Engineer: Which surface of the target, a bacterial cytoplasmic protein, does this antibody Fv cover?

Analyst: A mostly helical face with exposed aromatic and aliphatic side chains, plus an adjoining loop. All structures and outcomes here are computed predictions, not measurements.

Engineer: The target sequence is MAKIGENVSALIDKTVDFMASSQAFREYLNKTPPRNVVPTEIPQENAQLYLQRLAYYRQLYRPQQEEK

The starting design is VH: EVQLVQSGAEVKKPGSSVKVSCKASGYTFTDYLINWVRQAPGQGLEWMGEIVPEKDRAFYAQKFQGRVTITADKSTSTAYMELSSLRSEDTAVYYCARRTVDDYGISAMDYWGQGTTVTVSS VL: DIQMTQSPSSLSASVGDRVTITCRISENIYKYLAWYQQKPGKAPKLLIYAADKLEDGVPSRFSGSGSGTDFTLTISSLQPEDFATYYCQHQIGHLATFGQGTKLEIK

Computed backbone of the complex, before any changes:
Amino acid sequence: MAKIGENVSALIDKTVDFMASSQAFREYLNKTPPRNVVPTEIPQENAQLYLQRLAYYRQLYRPQQEEK
Amino acid sequence: EVQLVQSGAEVKKPGSSVKVSCKASGYTFTDYLINWVRQAPGQGLEWMGEIVPEKDRAFYAQKFQGRVTITADKSTSTAYMELSSLRSEDTAVYYCARRTVDDYGISAMDYWGQGTTVTVSS
Amino acid sequence: DIQMTQSPSSLSASVGDRVTITCRISENIYKYLAWYQQKPGKAPKLLIYAADKLEDGVPSRFSGSGSGTDFTLTISSLQPEDFATYYCQHQIGHLATFGQGTKLEIK
């Protein structure tokens, strides 16, 4: 059974995915504080997808702290 | 003054492992990332993976997952890349490179090691 | 996955020519693109970062432009020492991708 993140990545807008990855990685490197604001470049219909991908990448970078 | 100095050339047999070192100087080692990039003869650049020395955390290209291990020793400012189960197609020049990341996510590999030739032959 | 395609794959040009190399990316990557020069037997050298920012010590005849999906490296007046292979590169998050390279030969 494929994990949610793996299946979603096959169906999502790659630009949304890249923006979420960039934000999470910069948070991980301590280059920016954690931020839940959806970038204005993201269309409203993709805002929830962006937040889901952001949570996915945050977990990817810090797998031992799910609440973060 | 920023320098990345790599270990010398290696000749290896198939099935063995190689470990290449990359000693950094002229900057604060834990403020930057180290990437590993290889280039087979006559071919393009191929990203292998990177390490975040401050976090002791490595990330790998899918192609190399399971065969490559990237580590760093903060006390000596040295990164290492180990490739196991060597095959003839692993014959390449292996580079380390320093990666920058700014507050906005702009990133580049601004300093490169001299390269380490690894030859895999029977 | 992101596709990065450089054009042309190779070209020959004369000293003094204006040369243009393009990199097309399958997704909008804003300005997260770098260009590298690699001479035979040498490590790659960073030329351009953030699509259009010239790295210190790089001759001003090199310039970069573009954003989004279409990017261009330009050499305004080709010199003999510019014989090399040029790579575009995208890196975001923890992953990196290089273009396949453009080999520039001097006539």

I number each chain sequentially, marking heavy-chain residues H: and light-chain residues L:, with no prefix for the target. How does the first trial, H:T100Y with L:Y30F, fare?

Analyst: H:T100 in CDR-H3 has no lasting target contact, while L:Y30 in CDR-L1 rests against T15, M19 and E41. The pair ranks better and becomes the current lead. H:Y100 still makes no stable contact, but L:F30 adds F18. Dropping the hydroxyl may suit this largely nonpolar patch, though neither mutation is isolated.

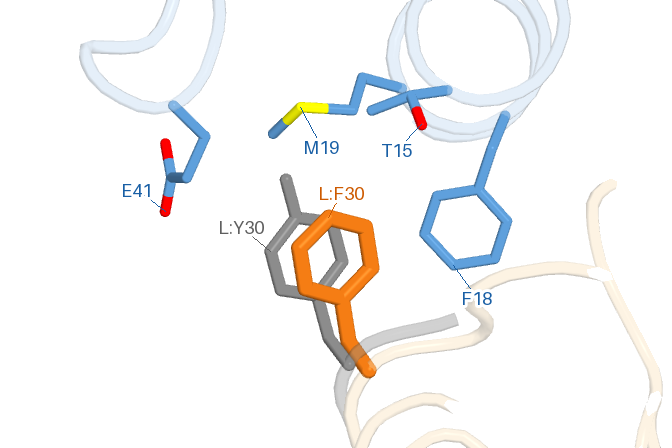
L:Y30F beside T15, F18, M19 and E41, with the old side chain gray, the new one orange and target residues blue. Throughout, dashed lines are the polar contacts of just the one model drawn; the text counts only contacts that most of the models share.

Engineer: What about H:L33F with H:D102K?

Analyst: H:L33 in CDR-H1 lies against F25 and L29, and H:D102 in CDR-H3 grazes R26 and K31. This ranks far worse, with no reliable placement of the binder. Phenylalanine may crowd the hydrophobic contact, or lysine may repel those basic residues.

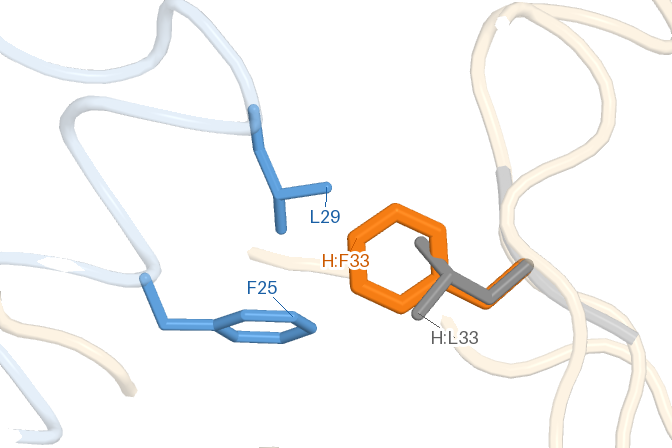
H:L33F near F25 and L29, overlaid on the earlier design's pose.

Engineer: And H:E54L with H:Y104D?

Analyst: H:E54 in CDR-H2 only brushes N30, as H:Y104 in CDR-H3 does R26. The mutations are predicted to be tolerated, without displacing the current lead. Both contacts stay marginal, which may explain why such different chemistry matters so little.

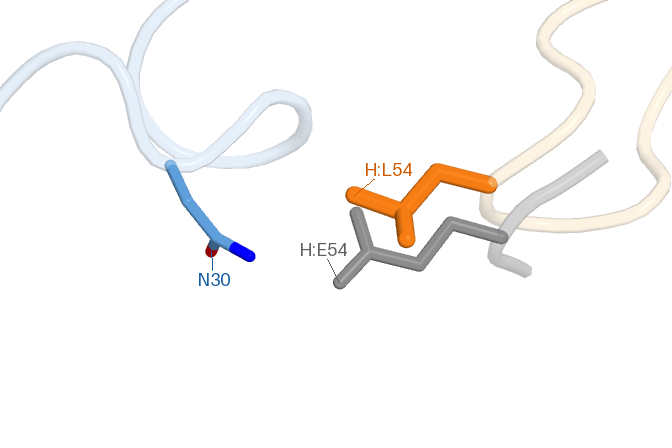
H:E54L next to N30.

Engineer: What happens with H:F59N and H:R99L?

Analyst: H:F59 in CDR-H2 nestles against Y28 and Y61, while H:R99 in CDR-H3 skims F25. The pair is predicted to be severely damaging, leaving the binding arrangement uncertain. Asparagine gives up aromatic packing, but the arginine could also matter, perhaps by supporting its loop.

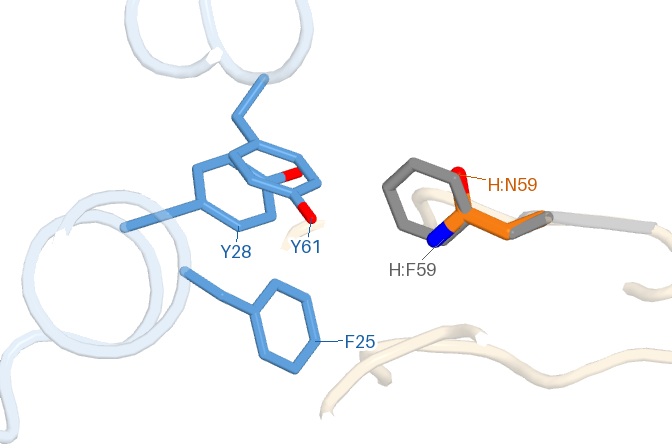
H:F59N with F25, Y28 and Y61, superimposed on the earlier design's pose.

Engineer: How about H:K55F with L:H90L?

Analyst: H:K55 in CDR-H2 leans on Y28 and hydrogen-bonds to its backbone, close to the like-charged R62. L:H90 in CDR-L3 contacts F18. The variant ranks much worse, and no dependable complex emerges. Both replacements lack side-chain hydrogen bonding, which might be needed at the interface or within the antibody.

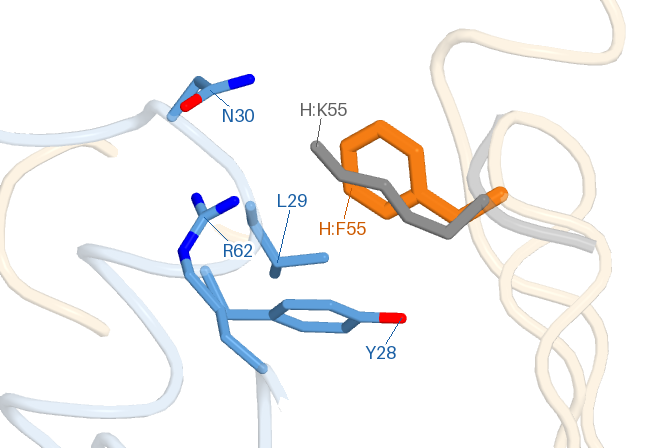
H:K55F among Y28, L29, N30 and R62.

Engineer: And H:F59W with H:R99V?

Analyst: These replace the ring against Y28 and Y61 and the arginine near F25. Again the design ranks far worse and cannot be placed with confidence. Tryptophan may be too bulky, but this trial and the asparagine one both remove H:R99, so the cause stays open.

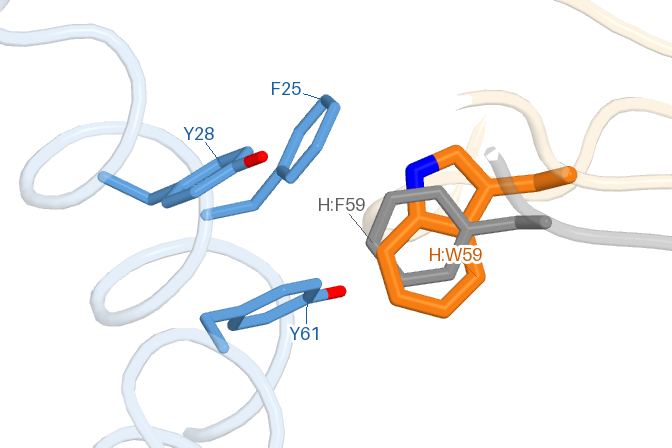
H:F59W alongside F25, Y28 and Y61.

Engineer: What do H:R57K and L:E27K do?

Analyst: H:R57 in CDR-H2 touches Y28 and hydrogen-bonds to the backbone of L60 and Y61. L:E27 in CDR-L1 forms a salt bridge with K14. Together the mutations rank worse. H:K57 keeps only the Y28 contact, while L:K27 lies against K14 and F18. Turning a salt bridge into neighboring positive charges is a plausible cost, although the lost hydrogen bonds may contribute.

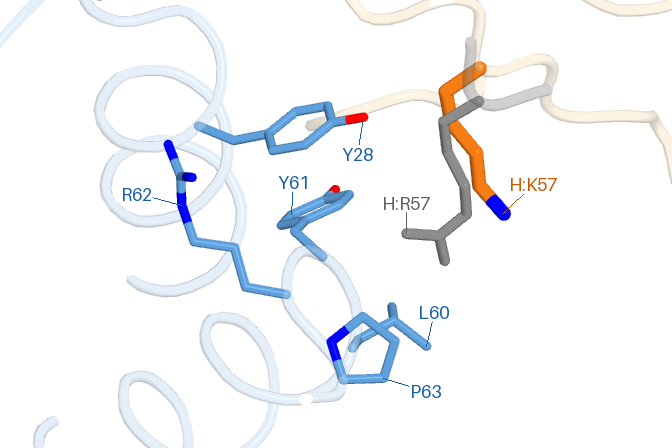
H:R57K with Y28, L60, Y61, R62 and P63.

Engineer: Suppose the mutations are H:K55Y and L:F30Q?

Analyst: The lysine holds Y28 and its backbone, and the phenylalanine covers T15, F18, M19 and E41. The ranking is about level, so the current lead stays. H:Y55 preserves the Y28 interactions and hydrogen-bonds to N30, and H:V101 gains a backbone hydrogen bond to K31. L:Q30 merely grazes M19 and E41, so heavy-chain gains may offset lost packing. Evidently H:55 can take a ring, at least one that donates a hydrogen bond.

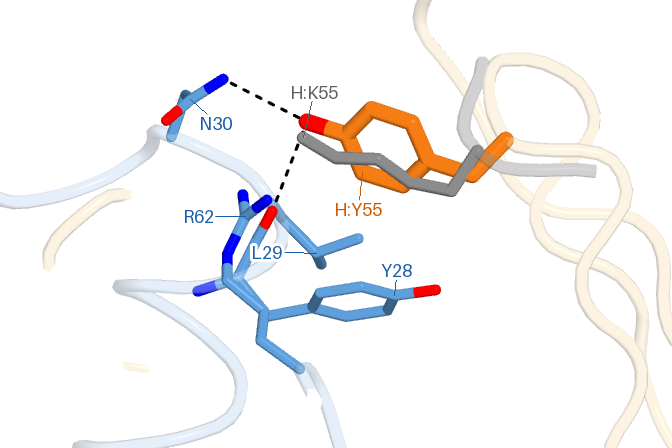
H:K55Y near Y28, L29, N30 and R62.

Engineer: Where do H:F59Y and H:D103N land?

Analyst: H:F59 meets Y28 and Y61, and H:D103 in CDR-H3 has a backbone hydrogen bond with R26. The combination is predicted to be damaging. H:Y59 keeps its packing and hydrogen-bonds to Y28, but H:R57 loses its hold on Y28 and L60. H:N103 retains the R26 bond without the negative charge. Either a disturbed neighbor or weaker attraction to R26 could be responsible.

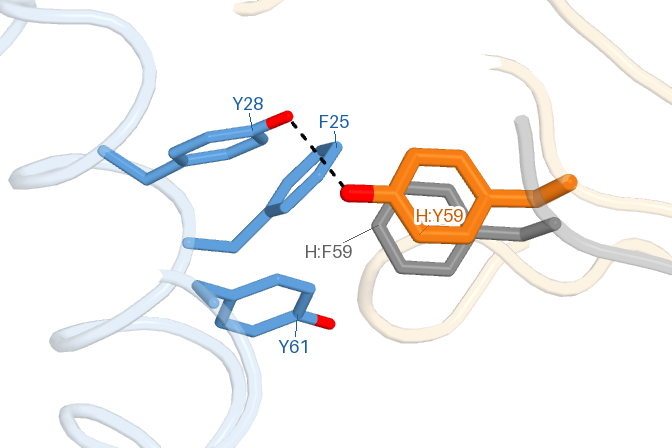
H:F59Y beside F25, Y28 and Y61.

Engineer: What of L:I92M with L:G93L?

Analyst: In CDR-L3, L:I92 sits against F18 and S22, while L:G93 lightly touches S21, F25 and Y61. This one ranks worse. L:L93 presses against S21, F25, Y57 and Y61, L:M92 loses S22, and the binder shifts. CDR-H3 picks up F25 and S22, but H:L33 and H:V101 leave L29, and H:R57 loses its bond to Y61. The added bulk may pry the binder out of position.

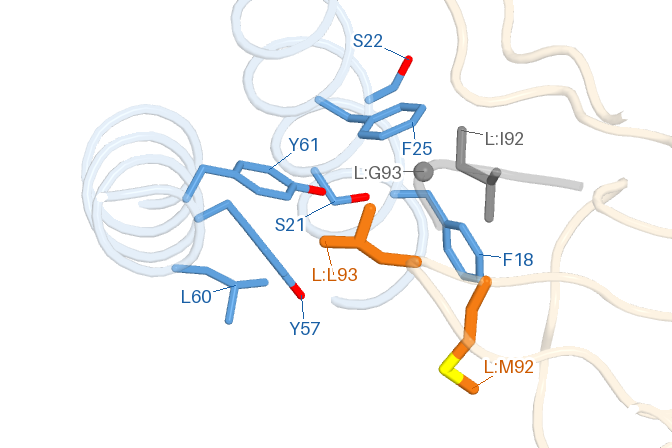
L:G93L and L:I92M amid F18, S21, S22, F25, Y57, L60 and Y61.

Engineer: And H:R99Y with H:Y104L?

Analyst: The original residues only skim F25 and R26, respectively. The prediction is that the pair is damaging. H:Y99 has no persistent contact and H:L104 stays marginal, so contacts explain little. Every variant lacking H:R99 ranks worse, hinting at a structural role, though each carries another mutation.

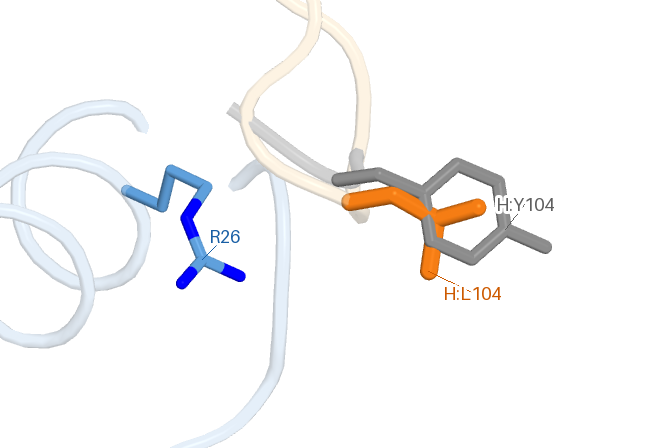
H:Y104L next to R26.

Engineer: How do H:Y100T and L:I92V compare?

Analyst: H:Y100 makes no steady contact, and L:I92 meets F18 and S22. The ranking hardly moves, and the current lead is kept. H:T100 is similarly detached, while the smaller valine preserves both partners. This suggests, without proving it, that the first trial's gain owes more to L:Y30F.

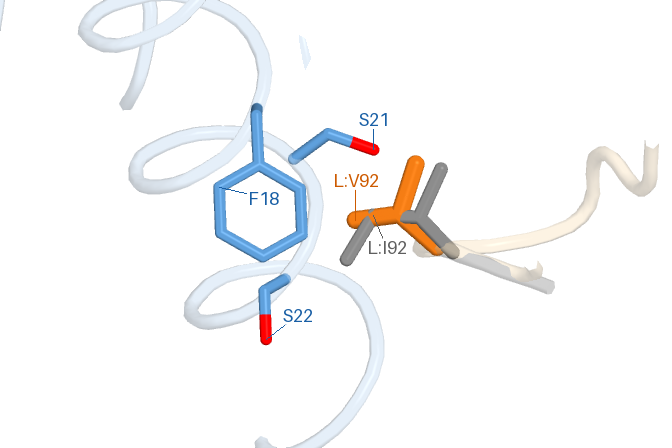
L:I92V with F18, S21 and S22.

Engineer: What about H:D103E with H:Y104D?

Analyst: H:D103 has the backbone hydrogen bond with R26, which H:Y104 just brushes. The pair is predicted to be advantageous and enters the current lead. The contacts stay the same, so they do not explain the gain. Extra negative charge and glutamate's longer reach may suit the basic R26 and K31. H:Y104D brings no gain alongside H:E54L, which points tentatively to the glutamate or the combination.

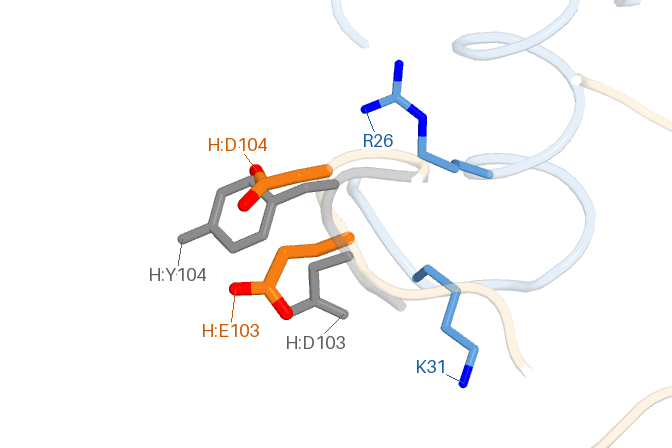
H:D103E and H:Y104D near R26 and K31.

Engineer: And H:R57H with L:G93T?

Analyst: H:R57 touches Y28 and bonds to the L60 and Y61 backbone, while L:G93 grazes S21, S22, F25 and Y61. The variant ranks better and takes over as the current lead. H:H57 rests on Y28 and hydrogen-bonds to it, and L:T93 fits against S21 and F25. H:D31 gains a backbone hydrogen bond to K31 and L:H90 gains contact with F18, while H:L33 and H:F59 lose F25. Threonine may fill space without leucine's bulk, though credit cannot be divided. The arginine's backbone bonds appear replaceable.

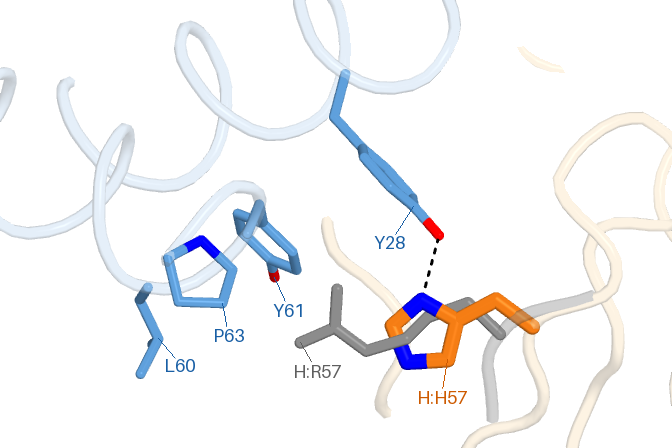
H:R57H beside Y28, L60, Y61 and P63.

Engineer: How do L:T93F and L:H94F fare?

Analyst: L:T93 contacts S21 and F25, and its CDR-L3 neighbor L:H94 lies against F25 and Y61, hydrogen-bonding to Y61. The result ranks far worse. Both rings keep the packing and L:F93 adds F18, but the hydrogen bond disappears. L:I29, L:F30 and L:Y32 lose F18, even as L:I2 and L:E27 reach it and H:F59 regains F25. Crowding at L:93, the missing bond or both may be the cause.

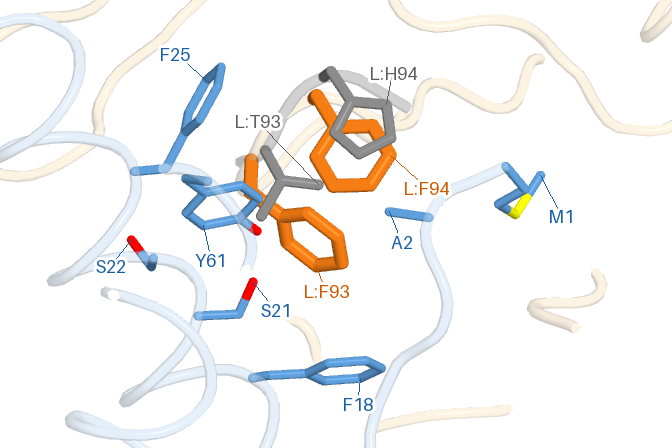
L:T93F and L:H94F with M1, A2, F18, S21, S22, F25 and Y61.

Engineer: Which design is best overall?

Analyst: The one carrying H:R57H, H:T100Y, H:D103E, H:Y104D, L:Y30F and L:G93T. It ranks far better than the start, and its predicted interface is moderately confident.

Its sequence is VH: EVQLVQSGAEVKKPGSSVKVSCKASGYTFTDYLINWVRQAPGQGLEWMGEIVPEKDHAFYAQKFQGRVTITADKSTSTAYMELSSLRSEDTAVYYCARRYVDEDGISAMDYWGQGTTVTVSS VL: DIQMTQSPSSLSASVGDRVTITCRISENIFKYLAWYQQKPGKAPKLLIYAADKLEDGVPSRFSGSGSGTDFTLTISSLQPEDFATYYCQHQITHLATFGQGTKLEIK

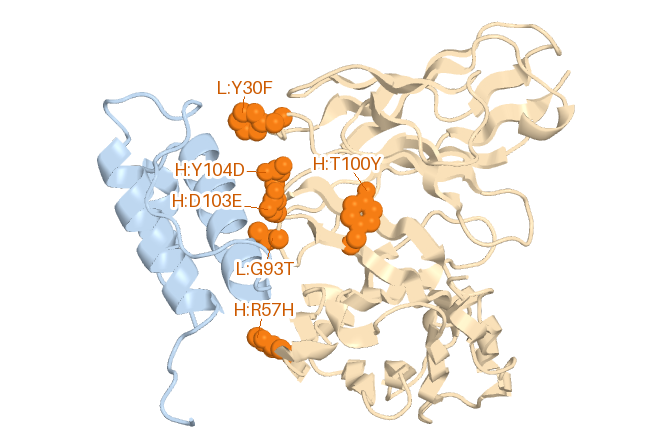
The whole final complex, with the target pale blue, the binder pale orange and side chains that differ from the start as orange spheres.

Engineer: So what does this target want from a binder?

Analyst: The predictions favor nonpolar and ring side chains over its exposed helical face: L:I29, L:F30, L:Y32, L:H90 and isoleucine or valine at L:92 around F18, with H:L33, H:V52 and H:V101 on L29. Around Y28 and Y61, they favor H:F59 flanked by residues that both pack and hydrogen-bond, namely lysine or tyrosine at H:55 and histidine at H:57 and L:94. A modest threonine at L:93 suits S21 and F25, and acidic residues suit the basic edges, with L:E27 at K14 and H:E103 and H:D104 near R26.

Because the mutations come in pairs, the cautions are inferences. The predictions disfavor bulky residues at L:93 or H:33, positive charge facing K14 or R26, replacing H:F59 or H:R99, and trading the histidines at L:90 and L:94 for purely hydrophobic side chains.